The surface this binder covers is a stretch of β-sheet and adjoining loops on a DUF1579 domain-containing protein, where leucines and a tyrosine lie among charged side chains. The binder is a 73-residue minibinder.

Target: MKTLLANGPSNLYATEMEQFGRLAGHWATRITYYPTDGSPARHVSGEWEFGYALEGRAVLDVWRWPGREELLASGRAPDQECGLCVRIWDPRLQLWRFTFHGTAHGDLVHMYARQIDDEIVMERAAGGDLVRWTFTDITAAAFHWRNERSTDGGHTWRLDQEADARRREATQEPG

Starting binder: MALVRVTVRYNPIDADGNISDELQEVTLEVSEEDAEALRRVQDVPEEQRQEDPALTSFAAAHVQRDAVKAARR

Predicted starting complex, target first:
């Protein structure tokens, strides 16, 4: 029985599941963080892996930096992020439900998401602010991602973080 | 592009991300598509909405957008 991991989307909502499910696979990421305290932008390299789960009713992903190879080579991890995301299409609400569990700092984040045209837009309220994560320029080989914040109800947006993702080929074997 | 009115009952989210116990009611002017989405959220029982940060956040985000639009007029 393959309840935890699945090879593809559920037949019930295959079109909707493919909105995030098309990202299934392994991605190399270049991540840029833009501090608000005047510090220089920080660049890190990471990994992002998406897959179907729960009989094709969920898309899971793992976001991490540094990547596993870099971490093993360095012998230390002075700073890092690592987390599991669960993305579930809710057909009653016509929305994606999203939860991120980060292990580095005990993070817990909930958002909702919708595909709008060719982009996937995720959003949450954060006190009087709005936070938006967007997936853009999505192709079979690459996509771009942004983490933005608005303090004026969505009129203007500050870029806090972004990533460029390149799909890694499945033909490489570790051993 | 017509705006429609929808009344939303929700629990506000504070700056630390905590869901308030104080239920609030706000009337918003939103697109027809957003109104339909908000009505779907409102059909979820209140107790379940209070325990679901994504649903609470969806309502709160629309309240924040409407408040800024009103203030900028």
């Amino acid at each position: 029985m393959k309840t935890l991991l699945a090879n593809g989307p559920s037949n019930l909502y295959a079109t909707e599941m493919e909105q995030f499910g098309r990202l299934a696979g392994h991605w190399a990421t270049r991540i840029t963080y833009y501090p608000t305290d005047g510090s220089p932008a920080r660049h890190v390299s990471g990994e992002w892996e998406f897959g179907y789960a729960l009989e094709g009713r969920a898309v899971l992903d793992v976001w991490r930096w540094p990547g596993r190879e870099e971490l093993l080579a360095s012998g230390r991890a002075p700073d890092q992020e690592c987390g599991l995301c669960v993305r579930i299409w809710d057909p009653r609400l016509q929305l994606w439900r999203f939860t991120f569990h980060g292990t580095a700092h005990g993070d817990l984040v909930h958002m909702y998401a919708r595909q709008i045209d060719d982009e996937i837009v995720m959003e949450r309220a954060a006190g009087g602010d709005l936070v938006r994560w967007t997936f853009t320029d999505i192709t079979a080989a690459a996509f771009h991602w942004r983490n933005e914040r608005s303090t004026d109800g969505g009129h203007t947006w500050r870029l806090d973080q972004e990533a460029d993702a390149r799909r890694r080929e499945a033909t490489q074997e570790p051993g | 592009m017509a705006l429609v009115r929808v009344t939303v009952r929700y629990n506000p989210i504070d700056a630390d991300g905590n869901i308030s116990d104080e239920l609030q009611e706000v009337t918003l002017e939103v697109s027809e598509e957003d109104a339909e989405a908000l009505r779907r959220v409102q059909d979820v029982p209140e107790e379940q909405r209070q325990e679901d940060p994504a649903l609470t956040s969806f309502a709160a985000a629309h309240v924040q957008r409407d408040a800024v639009k009103a203030a900028r007029r």

All structures and binding effects here are computed rather than measured. Each design is built on the best one so far, the incumbent, and compared with it.

The first design is V41→I, in helix 1, where the valine only grazes target L93. Once it is introduced, predicted binding is neither tighter nor weaker, and the incumbent stays. Isoleucine also just grazes that leucine, so the extra carbon seems to add little.

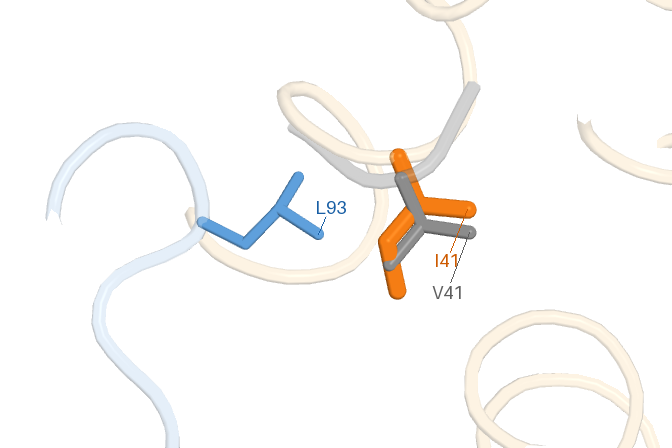
V41→I beside target L93, with the old side chain gray, the new one orange and target residues blue. Dashes in these pictures mark polar contacts in a single prediction; a bond that most other predictions lack is treated as absent in the text.

L55→R + F58→E + A60→G changes helix 3. L55 rests on target L93 and R97, F58 on target L95 and Y112, and A60 skims target A125. From what the model says, the set likely diminishes binding. No reliable pose emerges, plausibly because two hydrophobic contacts become charged.

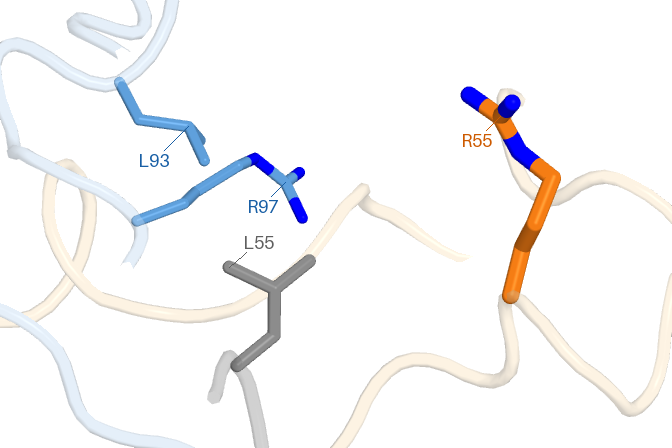
L55→R overlaid on the earlier pose, with target L93 and R97.

D52→M replaces a loop aspartate that forms a salt bridge with target R97. Basically, it pushes predicted binding downward. The model cannot place this variant confidently, but the lone substitution suggests that a short, charged group suits the spot better than a greasy one.

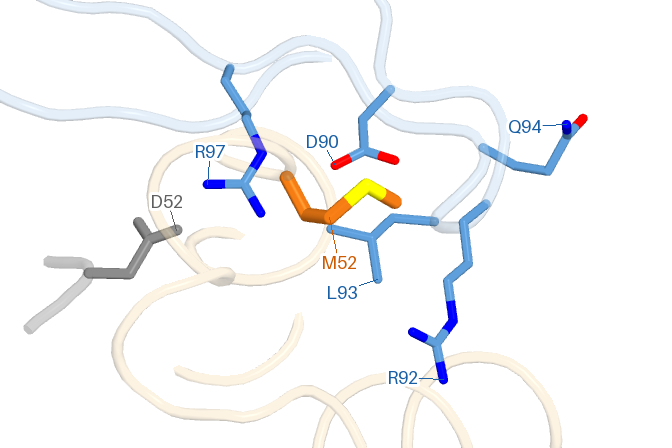
D52→M overlaid on the earlier pose, near target R92, L93 and R97.

Next is R40→K + A61→P + R72→H. R40 lies against target L93 and Q94, A61 brushes target Y112, E123, A125 and L130, and R72 hydrogen-bonds to target H155. With these in place, the binder is predicted to be weaker, and its pose is uncertain. Proline inside helix 3 is a natural suspect, though either arginine could matter too.

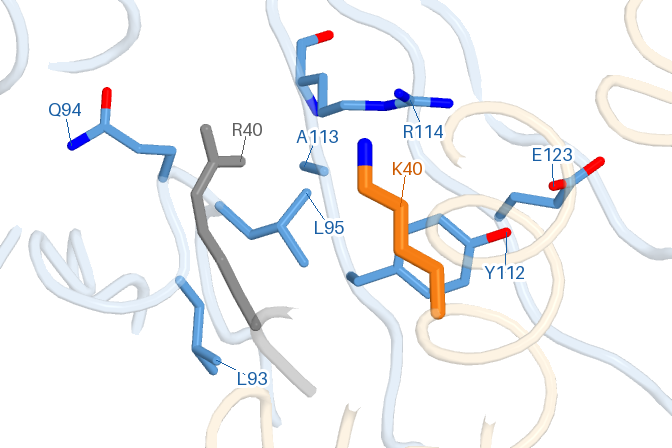
R40→K overlaid on the earlier pose, near target L93, Q94 and L95.

In D14→N + V44→D + V68→N, D14 starts with a backbone hydrogen bond to target G127, V44 grazes target R92 and L93, and V68 sits against target D152 and G153. The model suggests that binding diminishes. There is no dependable pose, but making both valines polar may cost some packing.

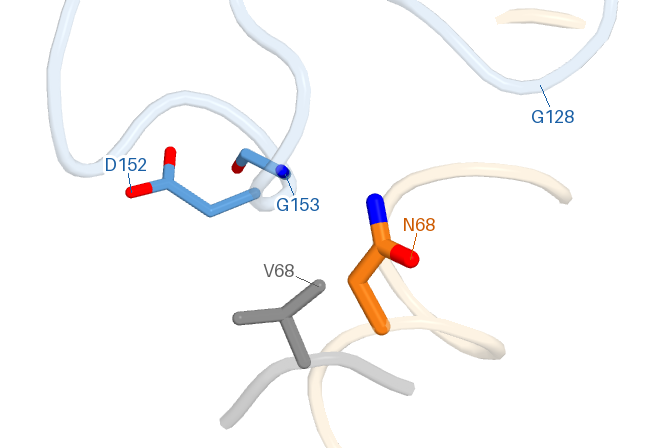
V68→N with target G128, D152 and G153.

A37→V + D43→E + F58→Y alters two helix 1 residues without steady contacts, plus the ring lying on target L95 and Y112. It pushes predicted binding sharply upward and becomes the incumbent.

V37 now packs against target L95 and R114. Y58 keeps the ring's contacts, reaches target E123 and hydrogen-bonds to target R114, while E43 still has no steady partner. Binder D52 trades its salt bridge for a hydrogen bond to target Y112, and binder R40 gains one to target Q94. Fuller hydrophobic packing and a hydroxyl at the patch's polar edge could explain the gain, but no substitution is isolated.

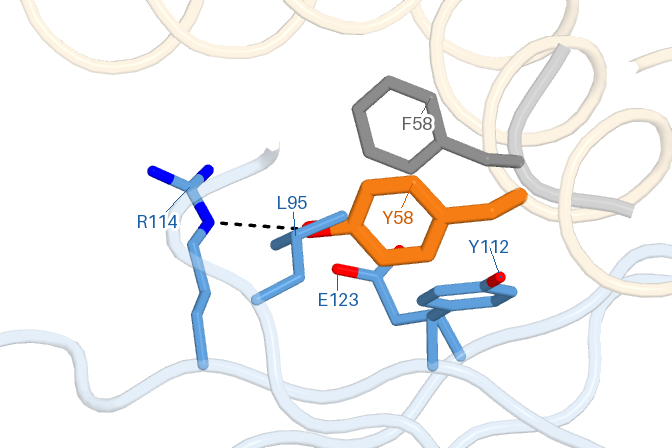
F58→Y among target L95, Y112, R114 and E123.

On that background comes I13→A + A54→S + L55→T. I13 contacts target G127, A54 target H110 and Y112, and L55 target L93 and Y112. Once these are introduced, the modelled binder becomes much weaker, with no settled pose. All three reduce hydrophobic character, which may be the shared problem.

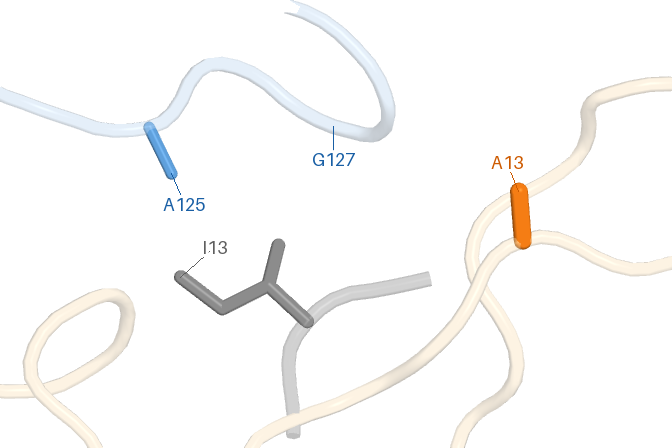
I13→A overlaid on the earlier pose, with target A125 and G127.

For D14→S + D52→E + R65→W, the existing contacts are D14's light touch on target G127 and G128, D52's hydrogen bond to target Y112, and R65's salt bridge with target E123. According to the model, binding likely falls a long way. Placement is uncertain, though exchanging a salt bridge for a bulky ring, or lengthening the acid, could spoil the polar pairing.

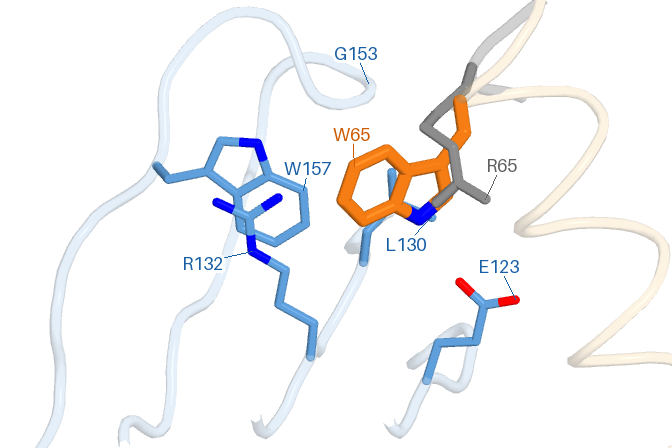
R65→W near target E123, L130 and R132.

D66→L changes a helix 3 residue with no steady target contact. Basically, predicted binding goes nowhere, so the incumbent stays. Leucine finds no partner either, and the contacts gained and lost elsewhere apparently cancel.

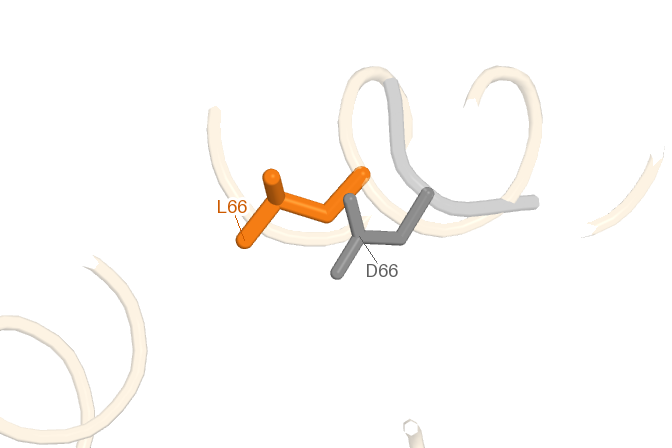
D66→L, with the old binder overlaid on the new pose and no target residue close enough to draw.

D14→P + D34→S + A54→N involves D14 beside target G127 and G128, D34's salt bridge to target R114, and A54's packing against target H110 and Y112. With all three introduced, the binder is expected to be far weaker. Lacking a trustworthy pose, I can only suggest the missing charge, crowding at position 54 or a constrained loop.

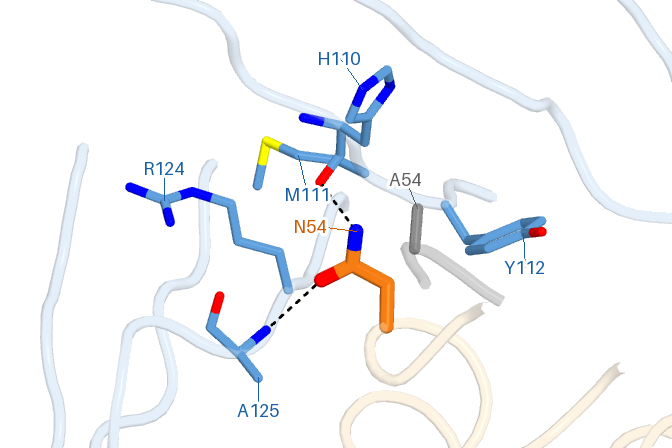
A54→N near target H110, M111 and Y112.

A61→I enlarges a helix 3 alanine that now rests on target R124. The model says this likely diminishes binding greatly. It offers no convincing pose, but the simplest inference is that the helix lies too close to the sheet here for a branched side chain.

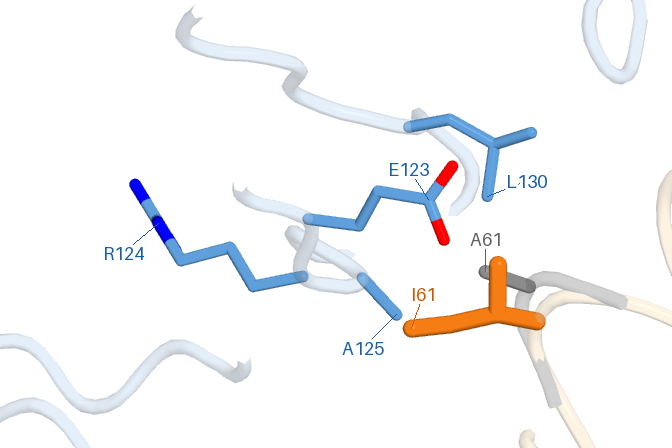
A61→I with target E123, R124, A125 and L130.

In D14→N + L55→R + S57→D, D14 skims target G127 and G128, and L55 covers target L93 and Y112. S57 leans on target R124 and hydrogen-bonds to the backbone of target A125. The combination pushes computed binding steeply downward and leaves the pose unresolved. Both designs containing L55→R lose ground, consistent with a preference for a hydrophobe there, although aspartate may also disrupt the serine's bonding.

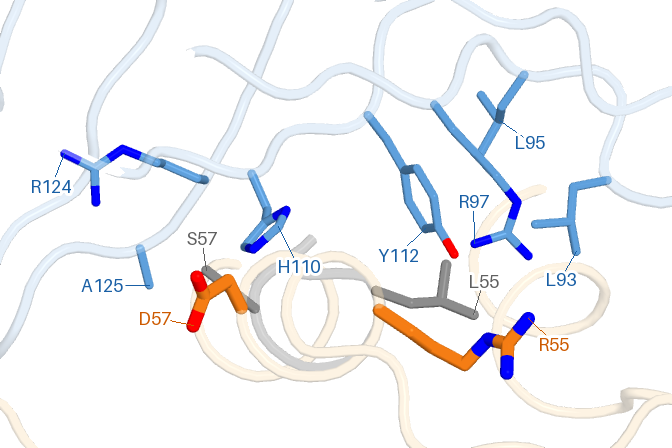
S57→D and L55→R, with target L93, Y112, R124 and A125.

A54→G removes the methyl group lying against target H110 and Y112. Once it is introduced, the binder becomes tighter in the prediction and takes over as incumbent. Glycine only brushes target H110, M111 and Y112, but binder P53 regains packing on target H110, and binder Q64 hydrogen-bonds to the backbone of target G127. Less bulk probably lets the helix settle better.

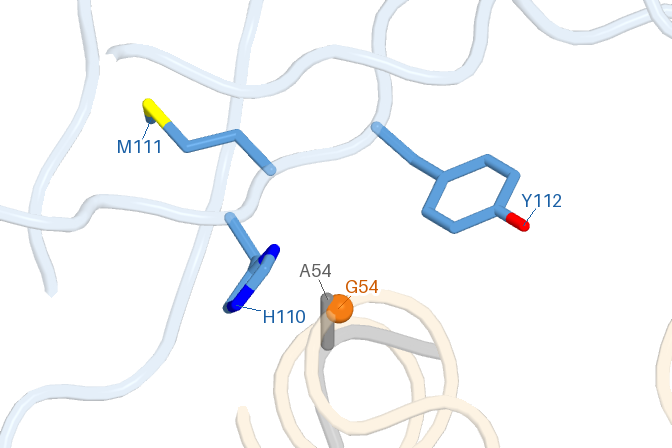
A54→G with target H110, M111 and Y112.

G17→T + G54→T replaces a loop glycine grazing target G127 and the new glycine beside target H110, M111 and Y112. From what the model says, the pair likely diminishes binding. T17 hardly reaches target R124, while T54 packs against target R97 and Y112. Binder D52 leaves target Y112 for target R97, and binder V44 loses its packing on target L93. Threonine at 54 may be making contacts at its neighbours' expense.

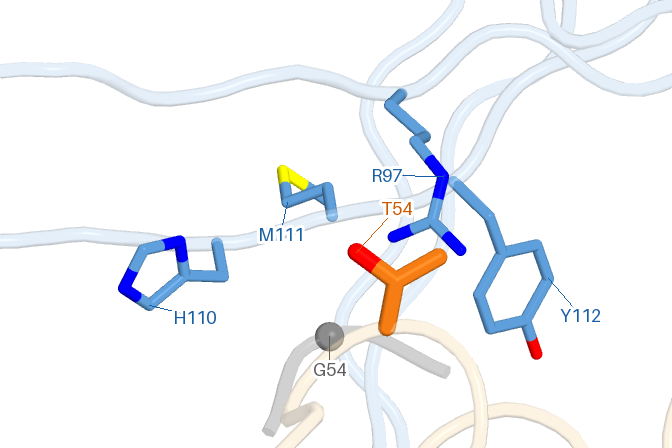
G54→T with target R97, H110, M111 and Y112.

H62→F + V68→A changes two helix 3 residues: H62 lightly touches target R114 and E123, and V68 packs against target D152 and G153. Basically, this pushes predicted binding upward, and both substitutions are kept. F62 only grazes target R114, and A68 retains just target G153, so the contacts do not explain the gain.

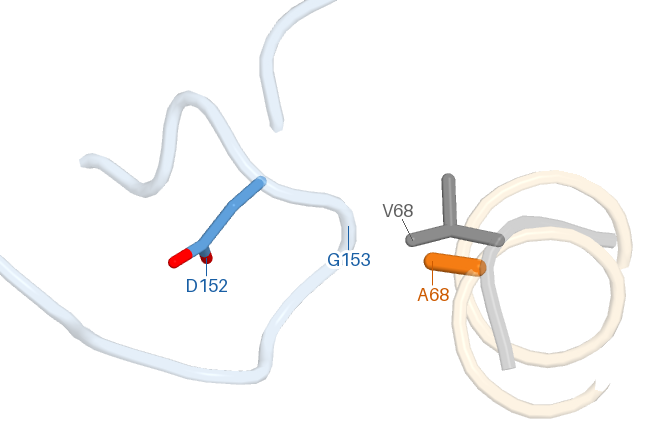
V68→A with target D152 and G153.

That design is the best overall, predicted to bind far better than the start, with a confidently modelled interface. It carries A37→V + D43→E + A54→G + F58→Y + H62→F + V68→A.

Final binder: MALVRVTVRYNPIDADGNISDELQEVTLEVSEEDAEVLRRVQEVPEEQRQEDPGLTSYAAAFVQRDAAKAARR

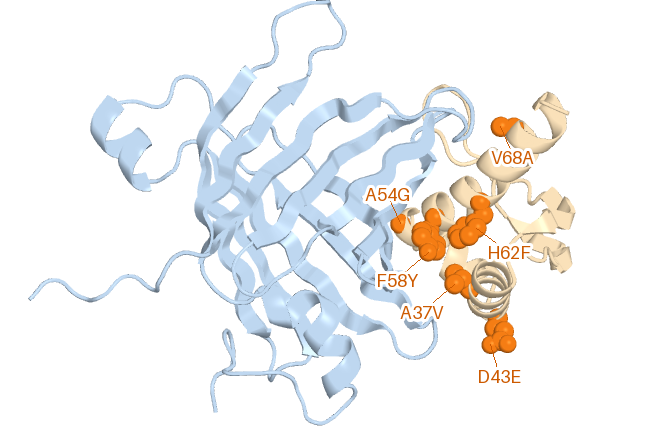
The final complex, with the target pale blue, the binder pale orange and side chains that differ from the start as orange spheres.

For this target, the predictions favor hydrophobic cover over its L93, L95 and Y112, supplied by binder V37, L55 and Y58, with the tyrosine also hydrogen-bonding to target R114. Around that core they favor complementary polar groups: binder E33 and D34 pair with target R114, and binder R65 with target E123. Binder R40, D52, S57 and R72 hydrogen-bond to target Q94, Y112, A125 and H155, respectively.

Where helix 3 approaches the target, small residues do best: glycine at binder position 54, alanine at 61 and possibly alanine at 68. The clearest things to avoid are isoleucine at 61 and methionine at 52, each tested alone. Charges at 55 or 58, larger residues at 54 and proline in mid-helix also look unfavorable, though that evidence comes from combined substitutions.